# Designing a minibinder against a YchJ-like NTF2-like domain

The target is a YchJ-like middle NTF2-like domain-containing protein from Bacteroidota, possibly just one domain of it.

Target sequence: MTKIKCILEVDMKLCYCHSDKPFESCCEVYLSDSAIPVTAEQLMRSRYTAYAVHDVDYIMQTTHPATRKHYDPRSIKAWAESSIWQKLEVIGTRKGSASDTVGFVEFKAYYFDSVQQPQLHHEYSTFKKVDGTWFFVEGRVL

Starting binder, 87 residues: QEEERFERRRRRIQSIIEEHEFDLEEMKQYLKEEGLYSSDGDDDDNIARALTLFLKRFFEKTGLKQSELSFDEMIELTNIFFKFIEQ

Co-folded model of the target and the binder:
């Protein structure tokens, strides 16, 4: 990779979560275990990115420990791969700061489903901190 | 309790199936007739096709839009699909 190509690729590869930051300085730090999300929004954005890149292990490990055993990795893989993830809009948050232990994120996700129909998904997701680490608890469709 | 939250989500999906009389046994037969049952040949393409047909039939029968289910509820529906094709 030449110096010119490296510069252009960094500028062109924005994060899948539509934060307008480069991927390598946004969700990639979480997916690669270089950092751990410190807010509920950071976790939510990284989980969306994990769906978009089909990182099943990340989705599993960021699901609340008490319920993680009920999630089948095959199901996560099959559904994530059946969709073409287009856009994420974070509408707002309630709590979920680094000092909170509960957080909520409202977002809209745009994707094409397995039959290529456009879907606009509007969700209010709940997150909880366990031993200093944020985990996904549940989502409610709006 | 987080277990209670999970069970509530699972009950909602099961309730939708029951309320709309989505016939899982009829769906299983349909998938078998489409050649999506091979024990030695299940590759990702066959699984993807089977899931696509399962979801299409589910949403047609229930009249729901996929956007009316949370990401979690979609995963639970897919859990049901996998349990169902393993029978």
């Amino acid at each position: 990779m030449t110096k010119i190509k490296c510069i252009l690729e960094v500028d062109m590869k924005l994060c899948y979560c539509h934060s307008d930051k480069p991927f390598e300085s946004c969700c990639e730090v979480y997916l690669s275990d270089s950092a751990i999300p410190v807010t509920a929004e950071q976790l939510m954005r990284s989980r969306y990115t994990a769906y978009a890149v089909h990182d099943v292990d990340y989705i599993m490990q960021t699901t609340h420990p008490a319920t993680r055993k009920h999630y089948d990795p095959r199901s996560i893989k099959a559904w994530a791969e059946s969709s073409i993830w287009q856009k994420l809009e974070v509408i707002g948050t309630r709590k979920g700061s680094a000092s909170d232990t509960v957080g909520f994120v409202e977002f809209k996700a745009y994707y094409f489903d397995s039959v290529q129909q456009p879907q606009l998904h509007h969700e209010y997701s709940t997150f909880k901190k366990v031993d200093g680490t944020w985990f996904f608890v549940e989502g409610r469709v709006l | 309790q987080e277990e209670e939250r999970f069970e509530r989500r699972r009950r909602r999906i099961q309730s939708i199936i029951e309320e709309h009389e989505f016939d899982l046994e009829e769906m299983k037969q349909y998938l078998k007739e489409e050649g999506l049952y091979s024990s030695d040949g299940d590759d990702d393409d066959n699984i993807a096709r089977a899931l696509t047909l399962f979801l299409k039939r589910f949403f047609e029968k229930t009249g729901l839009k996929q956007s009316e289910l949370s990401f979690d509820e979609m995963i639970e529906l897919t859990n049901i699909f996998f349990k169902f094709i393993e029978q």

The site spans a helical stretch of the target around H70, I76 and W79, strands carrying Y111, H121, K128 and E138, and nearby loops. The binder meets it with helices 1, 3 and 4 and the loop before helix 4. Every structure and every effect on binding here is computed, not measured.

Changes are always in the binder. Each design is built on and compared with the baseline, the best design so far.

## Design 1

What do T52→V and K56→S in helix 3 do, together with L69→F in the loop?

Result: The prediction is essentially unchanged. V52 and S56 only graze the target's S114 and V115, suggesting that the original packing there matters little. F69 keeps its hydrogen bond to target H121, which uses the binder's backbone. The starting design remains the baseline.

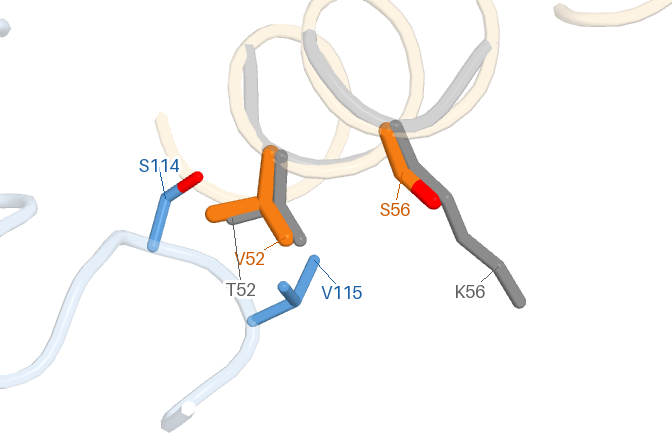
T52→V and K56→S beside target S114 and V115, with old side chains gray, new ones orange and target residues blue. These views use one predicted model apiece and draw its polar contacts as dashes; the text goes by what most predictions agree on, which may be fewer bonds.

## Design 2

How does the binder fare with Q66→M in the loop and M74→L and F82→P in helix 4?

Result: It falls far behind in the prediction, with no reliable placement on the target. In the baseline, Q66 hydrogen-bonds to target Y111, M74 rests on W79, and F82 covers R74, S75 and A78. Proline disrupts helices, making P82 a plausible but unproven cause.

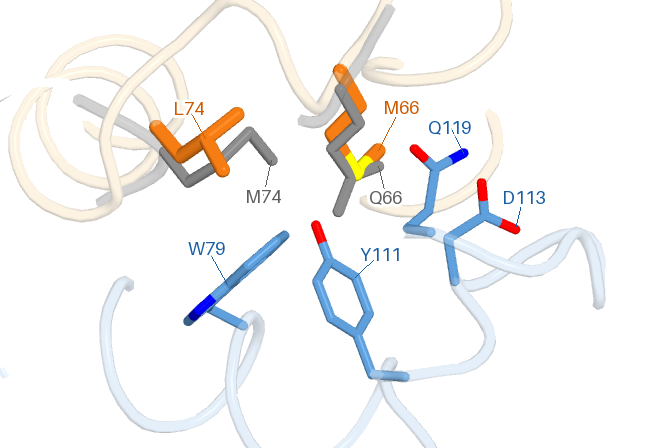
Q66→M and M74→L with target W79, Y111, D113 and Q119.

## Design 3

What follows from L51→A in helix 3 and F71→N in helix 4?

Result: The modelled interaction gets much weaker. F71 nestles among the target's Y51, W79, W85 and H121, whereas small, polar N71 reaches only W79, despite forming a hydrogen bond there. A51 also largely loses touch with target A78. Vacating the aromatic pocket is probably the greater cost.

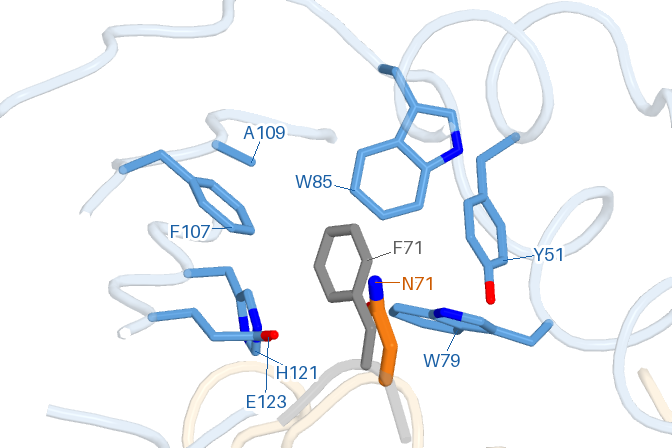
F71→N among target Y51, W79, W85, H121 and E123.

## Design 4

What happens with R8→L in helix 1 and I75→V and F82→K in helix 4?

Result: The design comes out behind in the prediction. The shorter V75 trades target Y51 for W79. K82 forms a salt bridge with target D72, but leaves S75 and A78 and brings positive charge near R74. Either change could hurt, while position 8 makes no lasting contact.

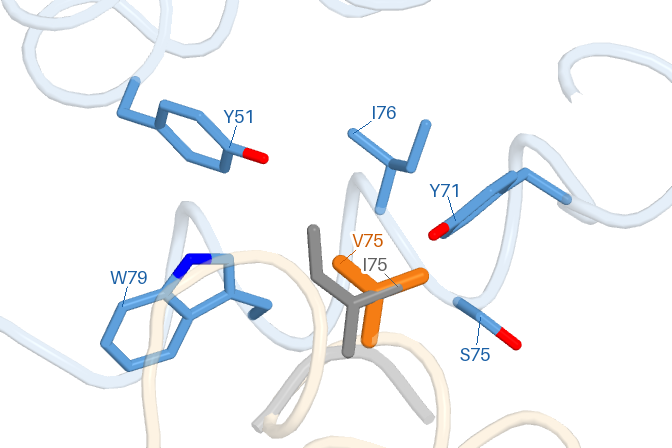
I75→V with target Y51, Y71, I76 and W79.

## Design 5

How do A48→H in helix 3 and L69→F in the loop affect the binder?

Result: The modelled interaction gets stronger, and both changes enter the baseline. A48 has no stable partner, but the longer, polar H48 lies against target E81 and hydrogen-bonds to it. F69 retains the backbone bond to target H121. Since L69→F also appears in the neutral design 1, H48 is the likelier contributor, though it is never tested alone.

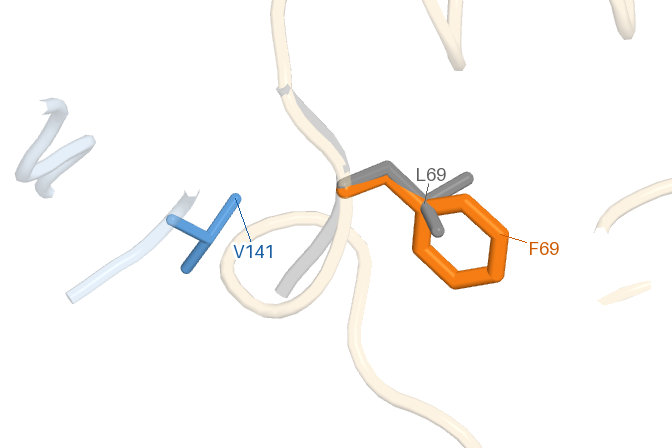
L69→F beside target V141.

## Design 6

What about H48→W and T52→P in helix 3, with I75→Y in helix 4?

Result: Predicted binding is far weaker, and no trustworthy complex emerges. The changes replace H48's link to target E81, T52's to S114, and I75's fit against Y51, I76 and W79. Proline may distort helix 3, or the large rings may crowd the interface.

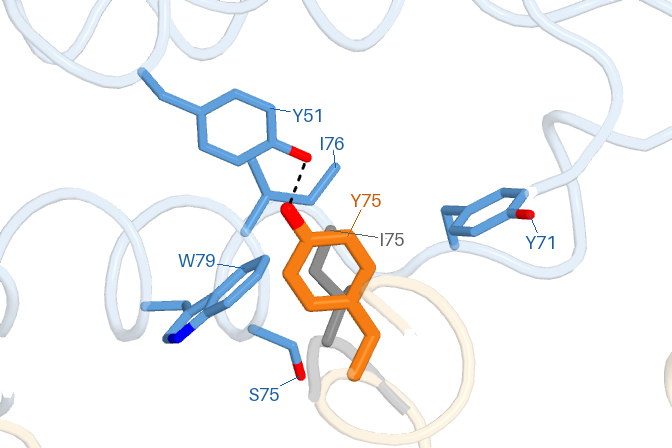
I75→Y with target Y51, Y71, I76 and W79.

## Design 7

What is the effect of Q66→R and E68→I in the loop, plus D72→F in helix 4?

Result: The prediction puts this design far behind. R66 exchanges contacts with target W79 and Y111 for Q119 and a salt bridge with D113. Position 68 still just brushes V141. F72 cannot make the aspartate's hydrogen bond to target Y71 and moves from F136 toward H70, so its bulk may fit poorly.

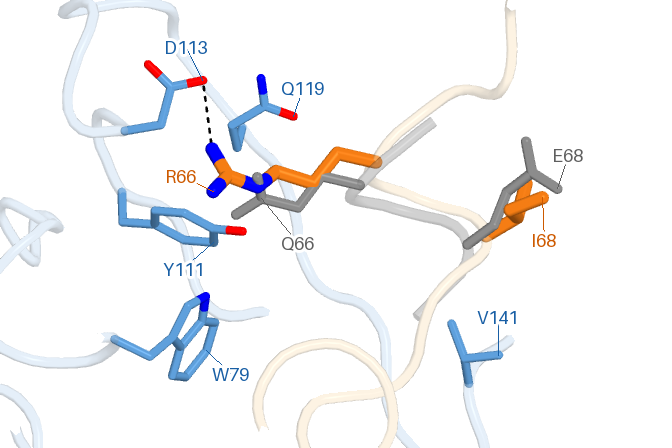
Q66→R and E68→I with target W79, Y111, D113, Q119 and V141.

## Design 8

Where do E2→R in helix 1, L51→F in helix 3 and I75→L in helix 4 lead?

Result: The modelled interaction weakens sharply. R2 turns a salt bridge with target K128 into a meeting of like charges. F51 spreads from target A78 onto W79 and S82, L75 trades Y51 for Y71, and the bond from H48 to target E81 disappears. Charge repulsion and altered packing may both contribute.

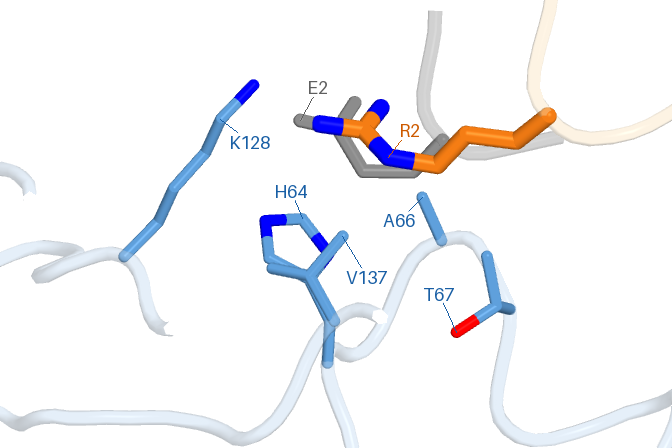
E2→R near target H64, T67, K128 and V137.

## Design 9

How does E2→S in helix 1 combine with S70→K in the loop and D72→H in helix 4?

Result: Predicted binding weakens. S2 lacks the charge to pair with target K128 and lies against E138 instead. K70 reaches target V141, while H72 bonds to the G139 backbone in place of Y71. The binder shifts, losing links to target K77 and E81, so the damage is hard to localize.

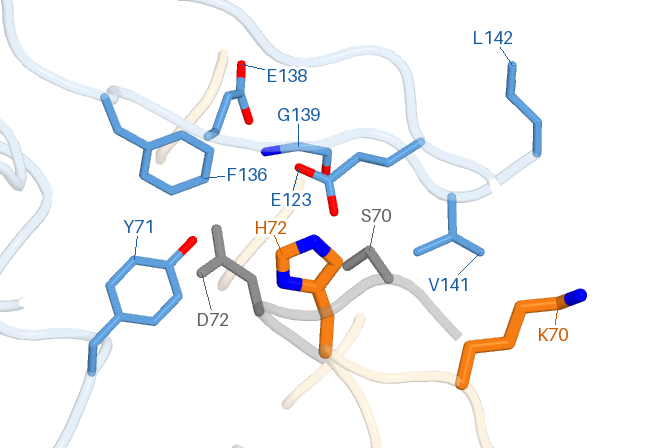
D72→H and S70→K with target Y71, F136, G139 and V141.

## Design 10

What comes of E2→G and R9→H in helix 1, with L51→F in helix 3?

Result: This design trails the baseline in the prediction. G2 gives up target H64, K128 and V137, and H9 loses the arginine's links to Y71 and E138. F51 adds contact with target S82, but H48 again loses its bond to E81. Removing salt bridges probably loosens helix 1.

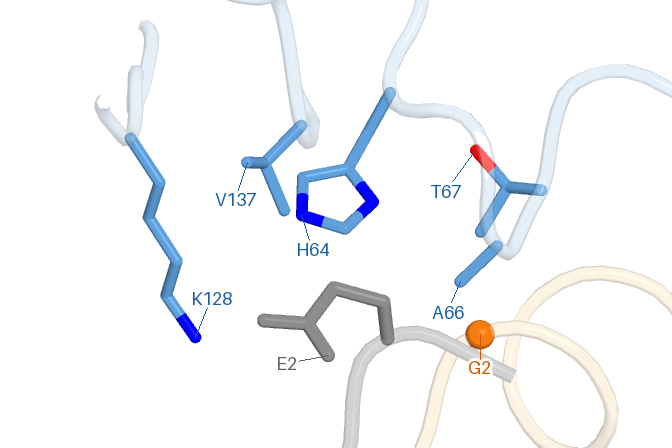
E2→G near target H64, T67, K128 and V137.

## Design 11

What do F6→Y in helix 1 and L53→D in helix 3 do?

Result: The modelled interaction holds about level, and the baseline stands. Y6 leaves target T67 but stays against H70 and Y71, suggesting that either aromatic ring serves. Position 53 has no regular partner before or after.

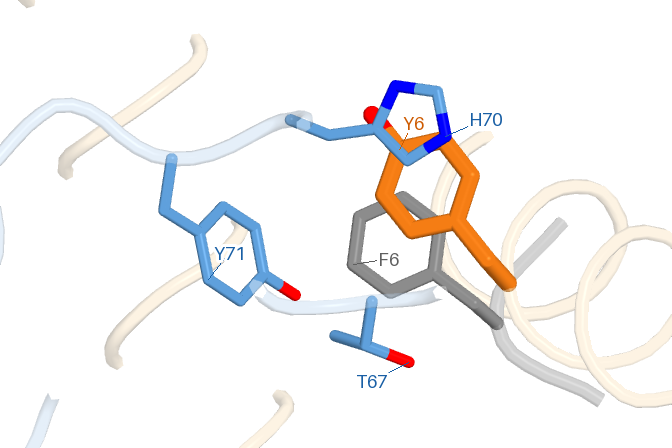
F6→Y with target T67, H70 and Y71.

## Design 12

How does the binder respond to E2→Q in helix 1 and F69→T in the loop?

Result: The modelled interaction gets weaker. Q2 resembles glutamate in shape and still lies against target H64 and V137, but lacks the salt bridge with K128. This hints that the charge matters. However, T69 also loses the backbone bond to target H121, so the causes cannot be separated.

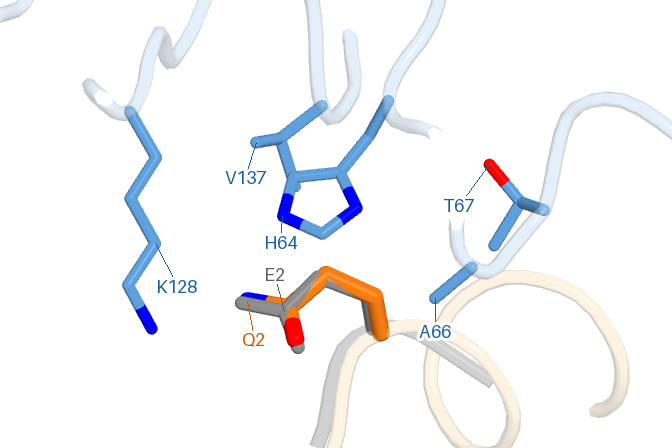
E2→Q near target H64, K128 and V137.

## Design 13

What happens with R5→I in helix 1 and Q66→L in the loop?

Result: The prediction hardly moves, and neither change is kept. I5 still rests on target E138, shedding both the salt bridge there and the repulsion from K128, effects that may cancel. L66 packs against target Y111 and Q119, so the glutamine's hydrogen bond to Y111 seems replaceable.

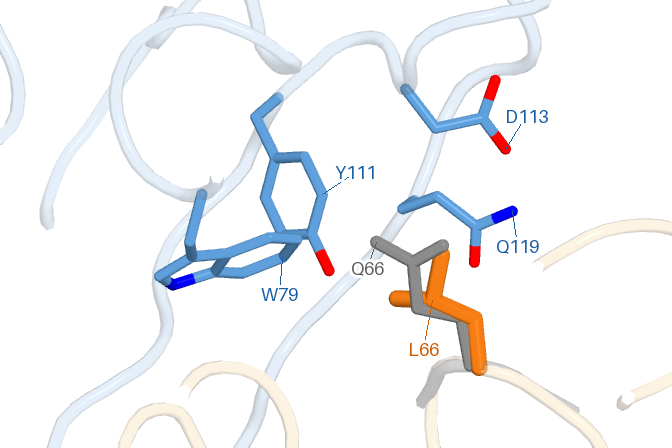
Q66→L with target W79, Y111 and Q119.

## Design 14

What is the effect of E3→N in helix 1 and S70→A in the loop?

Result: The design ties with the baseline in the prediction and is not adopted. N3 preserves the hydrogen bond to target H70, which apparently needs no negative charge. A70 settles against target G139, which serine only skims.

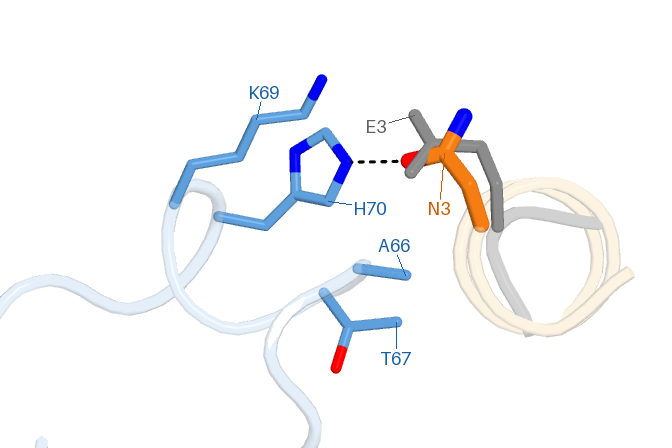
E3→N beside target T67, K69 and H70.

## Design 15

What follows from E2→R and E3→G, both in helix 1?

Result: The design comes out behind in the prediction. R2 abandons target H64, K128 and V137 for A66. G3 has no side chain to bond with target H70, and F6 loses contact with Y71. The start of the helix probably loses its anchorage.

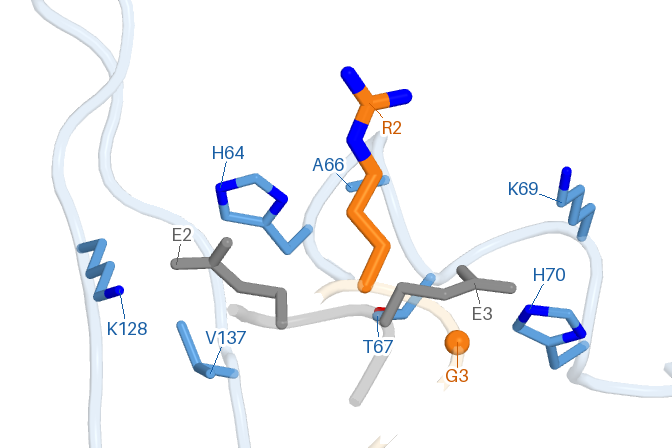
E2→R and E3→G with target H64, A66, H70 and K128.

## Design 16

How does R5→L in helix 1 work with D72→S and E76→I in helix 4?

Result: This design comes out ahead in the prediction and becomes the baseline. L5 lies on target E138, with neither the salt bridge nor a positive charge near K128. S72 leaves target F136 but keeps the bond to Y71, while removing a negative charge near E123 and E138. I76 makes no lasting contact. Binder N79 gains a bond to the target's H70 backbone, and I75 moves from Y51 to S75. Reduced repulsion may help, but no change is isolated.

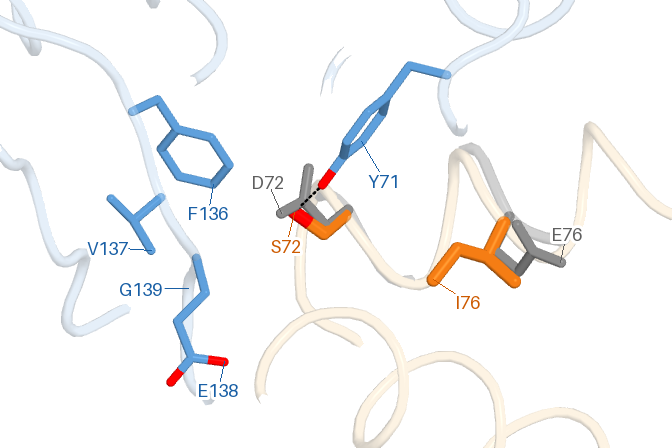
D72→S and E76→I with target Y71, F136 and E138.

## Design 17

What about L5→I in helix 1, R49→K in helix 3 and T78→I in helix 4?

Result: Predicted binding stays much the same, so the baseline is retained. I5 still meets target E138, and position 49 remains without a partner. I78 extends its packing from target S75 to W79, perhaps offset by N79 losing hydrogen bonds to target H70 and S75.

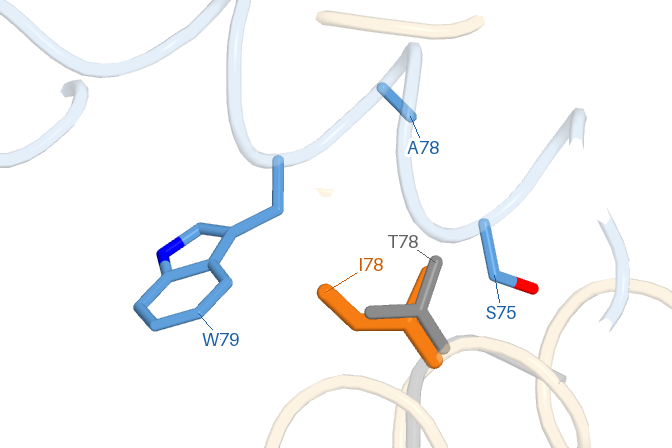
T78→I with target S75, A78 and W79.

## Design 18

What do L5→I and S15→D, both in helix 1, do?

Result: The modelled interaction is effectively unchanged, and the baseline stays. Leucine and isoleucine both lie against target E138 and seem interchangeable here. Neither S15 nor D15 engages the target consistently.

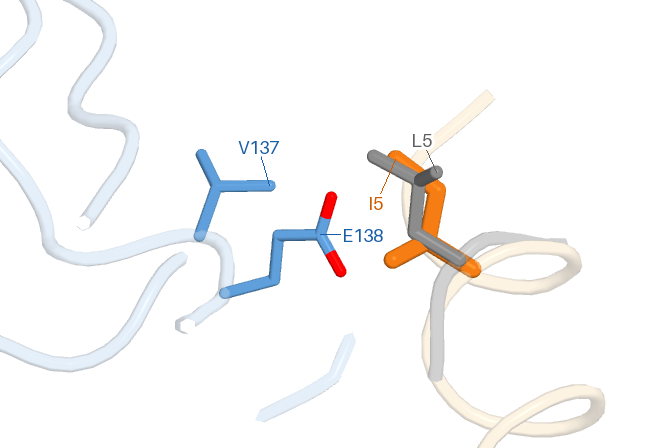
L5→I beside target V137 and E138.

## The best design

Design 16 is the best overall, carrying R5→L, A48→H, L69→F, D72→S and E76→I. It is far ahead of the start in the prediction, with a confidently modelled interface.

Final sequence: QEEELFERRRRRIQSIIEEHEFDLEEMKQYLKEEGLYSSDGDDDDNIHRALTLFLKRFFEKTGLKQSEFSFSEMIILTNIFFKFIEQ

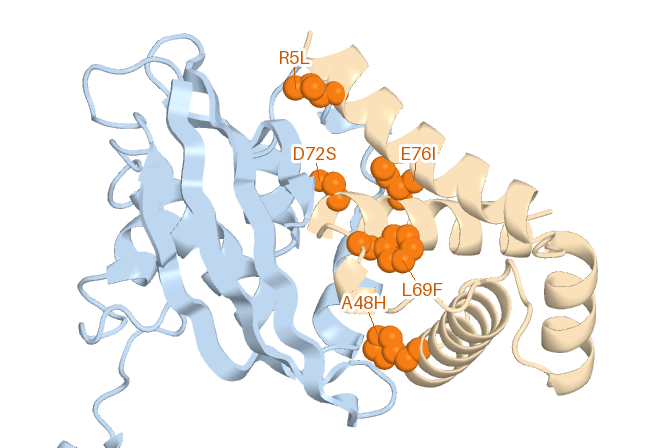
The final complex, with the target pale blue, the binder pale orange and side chains that differ from the start as orange spheres.

## What this target wants

Because the changes come in groups, these preferences are inferences. The predictions favor a hydrophobic core on helix 4: aromatic F71 among target Y51, W79, W85 and H121, isoleucine at 75 against I76 and W79, and F82 over R74, S75 and A78. At 72 they favor a small hydrogen-bonding side chain facing target Y71, with the preceding loop's backbone bonded to H121.

On helix 1, they favor glutamate at 2 for target K128, a hydrogen-bonding residue at 3 and an aromatic at 6 for H70, and arginine at 9 for E138. Leucine or isoleucine suits position 5. On helix 3, they favor histidine at 48 for target E81 and leucine at 51 against A78.

The predictions argue against proline in the interface helices, replacing E2 or I75, shrinking F71, placing a ring at 72, and using alanine or phenylalanine at 51. A new salt bridge, as with K82 or R66, does not by itself ensure stronger predicted binding.